Shaping a minibinder for an aldehyde-activating protein

A tryptophan on a short helix stands out at this binding site on an aldehyde-activating protein from Polyangia. Strands, loops and several cysteines make up much of the surrounding surface.

Target sequence: MDHDDTTRDAAATNATRTLHGSCHCGLVRFEVDHDPTAEATGCNCVNCTKVGVAGLIVNPAAFRLVQGEDALGMYTWGASGMRRYFCNHCGVHGFVRGNVAELGGEYVSVSLHSIDGVEITEVKVAHWDGRHDNWQAGPRETPWPILDAEIAVPVEV

Starting binder, 85 residues: NEEEEMEEFVEKVKALLRRIAKEGREKGMPAADYIRDIEHQLMIVIQLVPAPKRKKILERLREFLQELREEARRYEARRRRRQQQ

This is the structural model for those sequences.
Amino acid sequence: MDHDDTTRDAAATNATRTLHGSCHCGLVRFEVDHDPTAEATGCNCVNCTKVGVAGLIVNPAAFRLVQGEDALGMYTWGASGMRRYFCNHCGVHGFVRGNVAELGGEYVSVSLHSIDGVEITEVKVAHWDGRHDNWQAGPRETPWPILDAEIAVPVEV
Amino acid sequence: NEEEEMEEFVEKVKALLRRIAKEGREKGMPAADYIRDIEHQLMIVIQLVPAPKRKKILERLREFLQELREEARRYEARRRRRQQQ
Repeated sequence: MDHDDTTRDAAATNATRTLHGSCHCGLVRFEVDHDPTAEATGCNCVNCTKVGVAGLIVNPAAFRLVQGEDALGMYTWGASGMRRYFCNHCGVHGFVRGNVAELGGEYVSVSLHSIDGVEITEVKVAHWDGRHDNWQAGPRETPWPILDAEIAVPVEV
Repeated sequence: NEEEEMEEFVEKVKALLRRIAKEGREKGMPAADYIRDIEHQLMIVIQLVPAPKRKKILERLREFLQELREEARRYEARRRRRQQQ
């Protein structure tokens, strides 16, 4: 007896699925087409550490705000044109929109922590150092220190 | 071909980062702040690239990123002098 299990095939291909995200109170709901096993992106910069976020970076065509446009708050800062969206009622961060016009348009970074129905504690995070002029190091598997380098305490895995 | 596509991509990344630096200076931002914006934006861009190509793109940007830092230092010195007057 031979069987083809759709679950087995999906796991072997790491295929893109429609993931669902929401705030806490339920007013804001969105979708993102993404591989749920793909790594998310993290940064130790001030904004990311204060929000507590890791992102799924996608093309805008892969993202859809399903509900709650009128419940969104928006925060922008600095020179990059990034716009962070959160639920005005419960405060939960959902996603960032940014403009990379020189590269052909916009991007969306969806909060991993706002995704429903995914074991987010098992998603690997590519950690970047946004504090120590260290951009050539690229990402690593563990978070970078948030303090100035010589006093940082190693994080035990 | 792949080399031409990579060079075109690298030049577009440079244009993006120059724009952020210019906007930061026009807004009178401390250099450290707009450099952090550049670093974050570079992170976003590199994460959109297939993993095998990331290191090569970062290497091609090395001298450019050094130039941005040098420009940032000169700008910050001028900015601090204006604040002392």

The binder's second helix ran across the site. Its first helix lay against the target's E102 and L103, and its third reached that tryptophan, W135. Each variant was built on the best design so far, called the parent sequence. Nothing was measured: the structures were modelled, and each effect on binding was a computational judgment of the interface.

1. Q41L/V45E changed two residues in the second helix. Q41 had grazed the target's S80 and Y107, and V45 had rested on its L103. With these edits, predicted binding appeared greatly diminished, so the parent sequence stayed. L41 lay against S80, and E45 against the target's V100 and L103. Pressing a charge onto those hydrophobic side chains may have been costly.

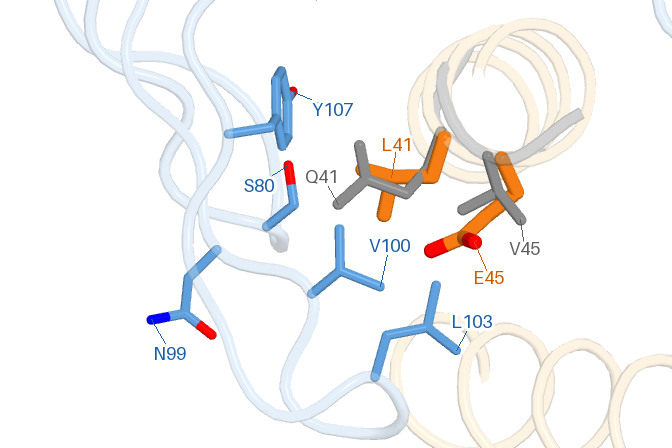
Q41L/V45E near the target's S80, V100, L103 and Y107, with old side chains gray, new ones orange and target residues blue. Only one of the repeated predictions is pictured each time, with dashes for its possible hydrogen bonds; the description keeps to bonds found in a majority of the models.

2. A15N/L16Y altered the first helix, where both residues had touched the target's E102 and L16 also met its V100. The variant was predicted to be on par with the parent sequence and was not kept. N15 only brushed E102, while Y16 held both of leucine's contacts, suggesting room for a ring here.

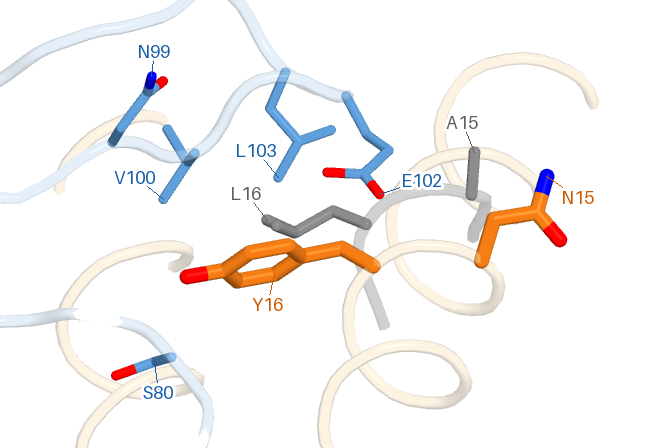
A15N/L16Y beside the target's V100, E102 and L103.

3. I20N/D37L replaced two residues facing one target loop. I20 had leaned on its A79 and S80, and D37 had hydrogen-bonded to the A79 backbone. The modelled grip loosened sharply, and the edits were dropped. N20 lost steady contact, and L37 lay along the loop without the hydrogen bond. The swaps probably mismatched both spots, since leucine cannot accept a bond from the backbone and asparagine makes a poor hydrophobic contact.

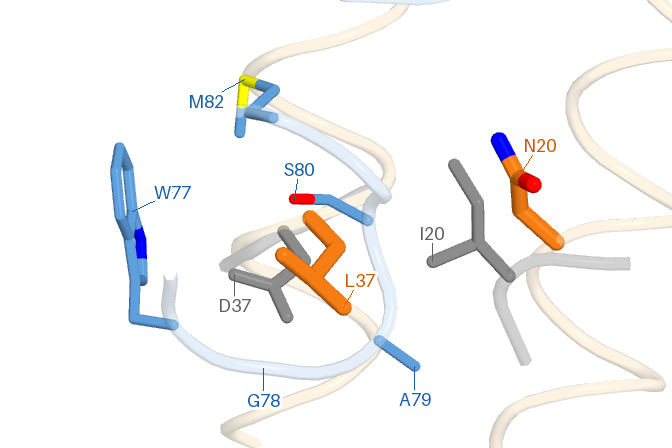
I20N/D37L at the target loop from W77 to M82.

4. R19Y/M29T edited the first helix and the loop after it. R19 had formed a salt bridge with the target's E102, and M29 had covered its G78 and A79. Predicted binding fell steeply, leaving the parent sequence in place. Neither new residue held steady contact, presumably because tyrosine lacked the charge and threonine the reach.

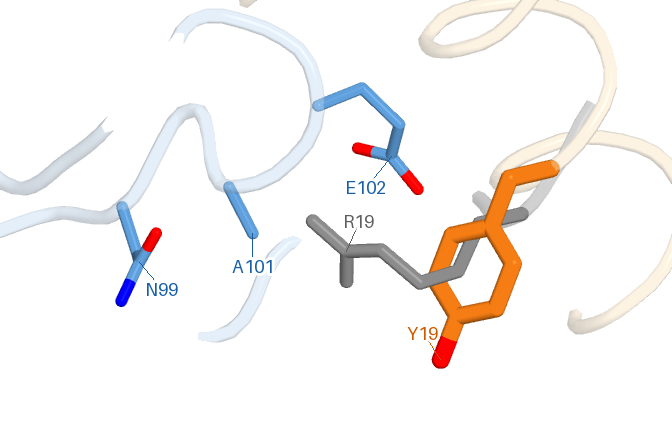
R19Y near the target's N99, A101 and E102.

5. E39P/R69L changed two residues that had touched the target's W135. E39 had also sat near the like charge of its D133, with which R69 formed a salt bridge. This was likely an equal binder by prediction, and it was not adopted. Both new residues still met W135. Losing a repulsion may have offset losing an attraction.

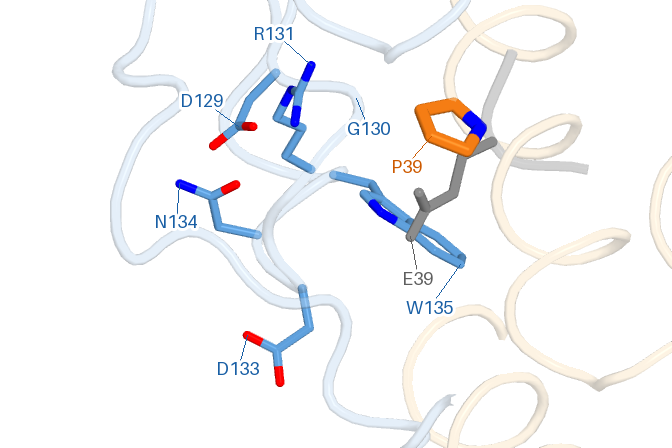
E39P beside the target's G130, D133 and W135.

6. L16M/E39D replaced the leucine on the target's V100 and E102 and the glutamate on its W135. The computed grip loosened, and the variant was set aside. M16 kept both contacts, but D39 only skimmed the target's G130, and neither it nor the binder's I38 held W135. Aspartate may have been too short to cover the ring.

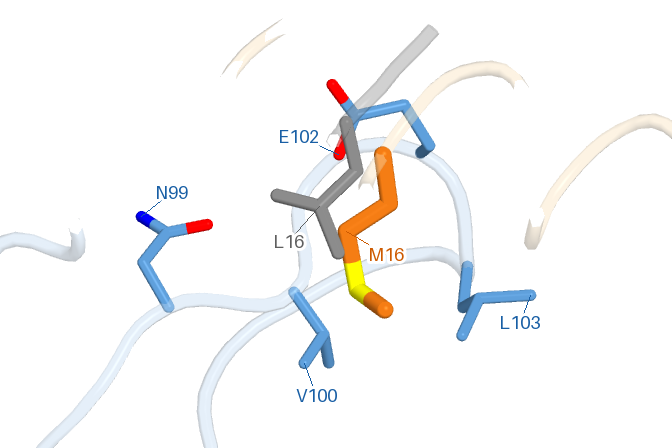
L16M near the target's V100, E102 and L103.

7. R36P/H40N altered the second helix, where R36 had hydrogen-bonded to the target's R131 backbone and H40 had touched its M82. Binding appeared unaffected in the prediction, and the parent sequence stood. P36 made no lasting contact, while N40 stayed on M82. Arginine's bond seemed dispensable, although new contacts from the binder's D37 to the target's S80 may have compensated.

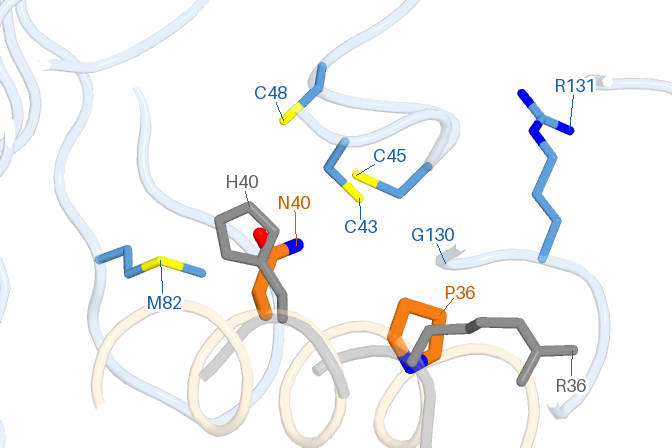
R36P/H40N near the target's C45, C48, M82 and R131.

8. V13N/E39R replaced a valine on the target's L103 and the glutamate near its D133 and W135. The result was predicted to be a far poorer binder and was discarded. R39 bonded to the target's H132 backbone, forming no salt bridge with D133 and leaving W135. N13 hardly reached L103, and the binder's F9 lost it too. Weaker hydrophobic contact at both spots was a plausible cause.

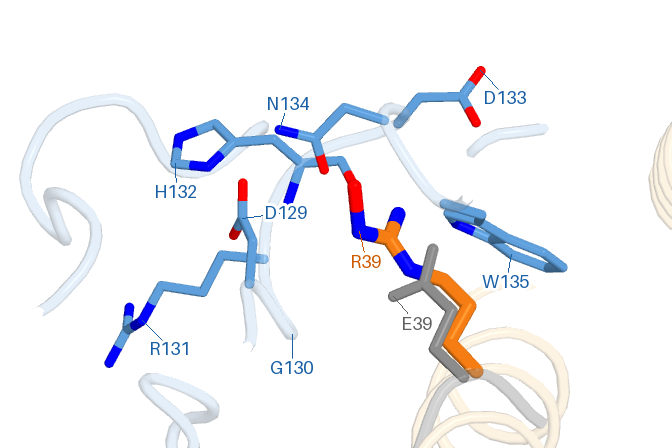
E39R near the target's H132, D133 and W135.

9. R36D/R69Q replaced the arginine bonded to the target's R131 backbone and the one paired with its D133. The modelled grip tightened, and this became the parent sequence. D36 settled against the target's C45 and V46 and hydrogen-bonded to the backbone of V46 and N47. Q69 touched D133 without a salt bridge, and the binder's D37 gained bonds to the target's S80. Aspartate suits exposed backbone NH groups at the start of a helix, which could explain the gain, though neither edit was tested alone.

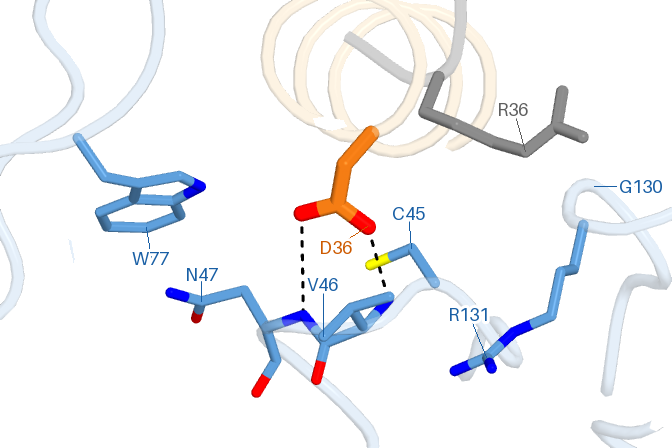
R36D near the target's C45, V46, N47 and R131.

10. D37W/Q41G changed two polar residues. In the new parent sequence, D37 had hydrogen-bonded to the target's A79 and S80, and Q41 to its S80 and Y107. With these edits, predicted binding was much diminished, and they were not retained. W37 rested on the target's G78 and A79, while G41 lost contact. The missing hydrogen bonds probably mattered, and glycine can also destabilize a helix.

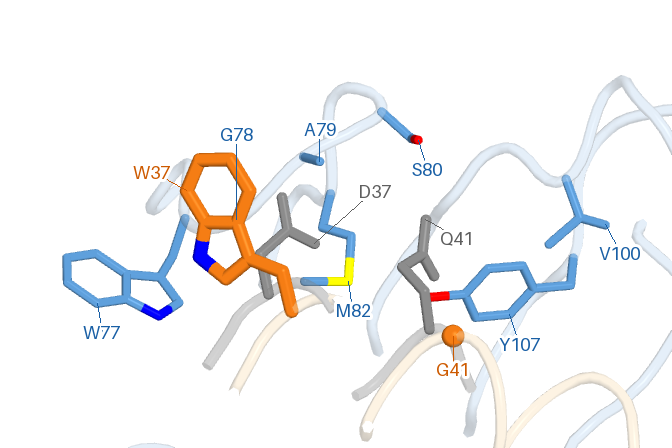
D37W/Q41G beside the target's G78, A79, S80 and Y107.

11. E23H/Q47L replaced a glutamate that had brushed the target's A79 and a glutamine that had touched its I57 and hydrogen-bonded to its T41. The variant was computed to be a poorer binder, so the parent sequence remained. H23 gained firmer contact with A79, and L47 kept both neighbors but no bond. The hydroxyl of T41 may prefer a polar partner.

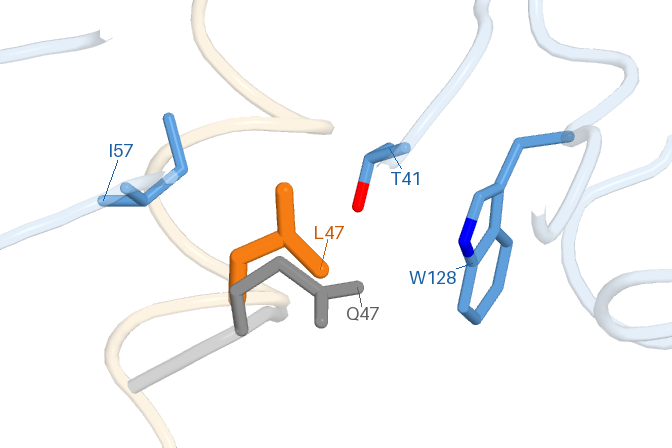
Q47L against the target's T41, I57 and W128.

12. H40R/M43F enlarged two central residues. H40 had touched the target's W77 and M82, and M43 its T41, G42, C43 and W135. The predicted grip loosened, and the pair was dropped. R40 traded W77 for the target's C45 and C48, while F43 added its I57 and W128. The broader contact did not explain the loss, though burying arginine's charge among sulfur-bearing side chains may have contributed.

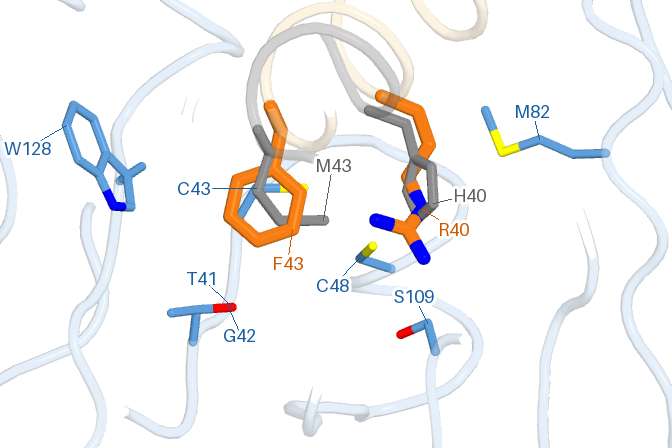
H40R/M43F among the target's T41, C43, C48, M82 and W128.

13. D37F/Q47M replaced the aspartate bonded to the target's A79 and S80 and the glutamine bonded to its T41. Modelled binding appeared far weaker, and the parent sequence held. The binder shifted position, with F37 lying on the loop and M47 reaching the target's A126, W128 and P139. The added hydrophobic contact apparently could not replace the hydrogen bonds lost at both positions.

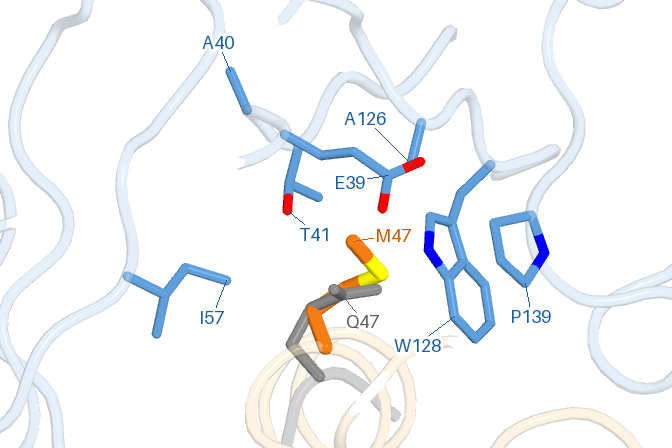
Q47M near the target's T41, I57, A126, W128 and P139.

14. D37Q/L42K changed that same aspartate and a leucine that had rested on the target's W135. This was predicted to be a much poorer binder and was not carried forward. Q37 still hydrogen-bonded to the target loop, but gave up the S80 backbone and M82. K42 scarcely met W135, which the binder's I46 also lost. Either the altered bonding or the uncovered tryptophan could have been responsible.

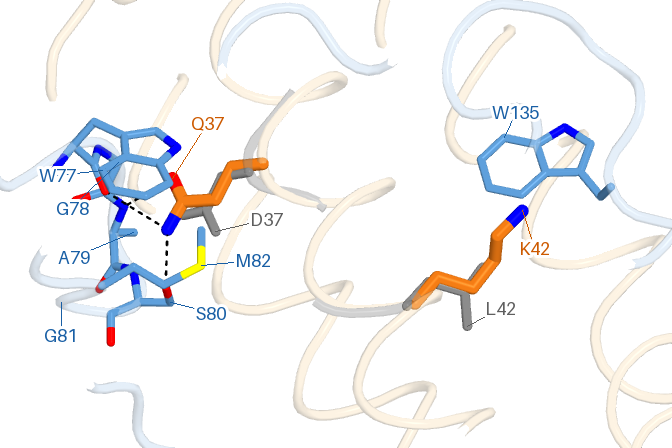
D37Q/L42K near the target's W77, A79, S80 and W135.

15. A32L/H40F replaced an alanine with no steady target contact and the histidine on the target's W77 and M82. The computed grip tightened, and both edits were kept. L32 only grazed the target's V46, whereas F40 held W77 and M82 and added its C48, V96 and Y107. An uncharged ring probably filled this largely hydrophobic pocket better than histidine, asparagine or arginine had, though L32 may have helped.

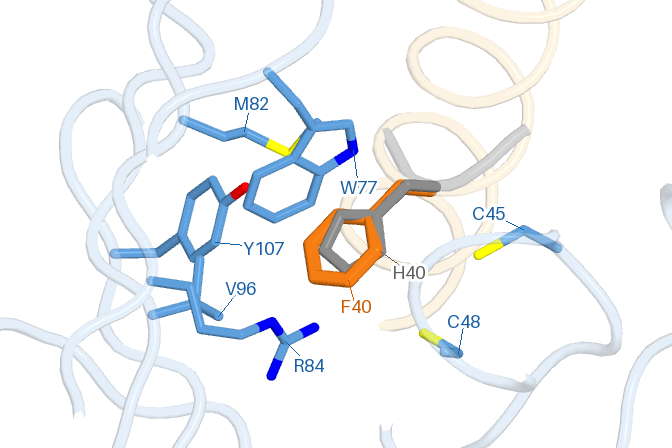
H40F among the target's C48, W77, M82, V96 and Y107.

The best design overall carried A32L/R36D/H40F/R69Q. It was predicted to bind far better than the start, with a confidently modelled interface.

Final sequence: NEEEEMEEFVEKVKALLRRIAKEGREKGMPALDYIDDIEFQLMIVIQLVPAPKRKKILERLREFLQELQEEARRYEARRRRRQQQ

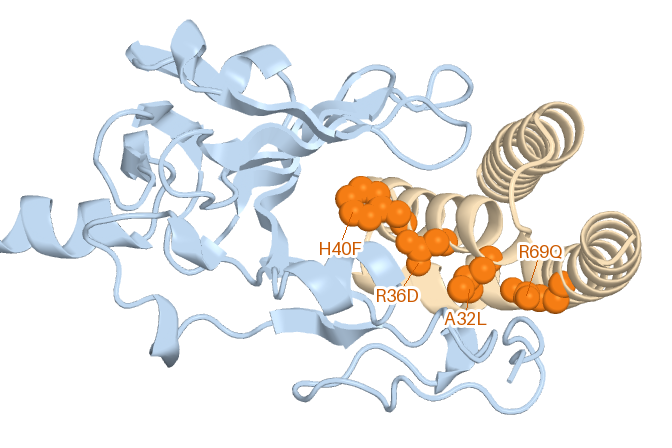
The final complex, with the target pale blue, the binder pale orange and side chains that differ from the start shown as orange spheres.

Because the edits came in pairs, lessons about single positions remain inferences. The predictions favor a second helix that combines short polar anchors with a hydrophobic center. That means aspartate at binder position 36 for the target's V46 and N47 backbone, aspartate at 37 for its A79 and S80, and glutamine at 41 for its S80 and Y107. Phenylalanine at 40 suits the pocket around the target's M82, and glutamine at 47 suits its T41.

They also favor keeping the target's W135 covered by binder positions 39, 42 and 43, and its V100 and L103 by hydrophobic residues at 13, 16 and 45. At the edges, the binder's R19 pairs with the target's E102, and its I20 and M29 lie on the loop around the target's A79. The things to avoid are replacing the binder's D37, which accompanied a large predicted loss every time, placing a charge at 40, 42 or 45, and trading hydrogen bonds for bulk.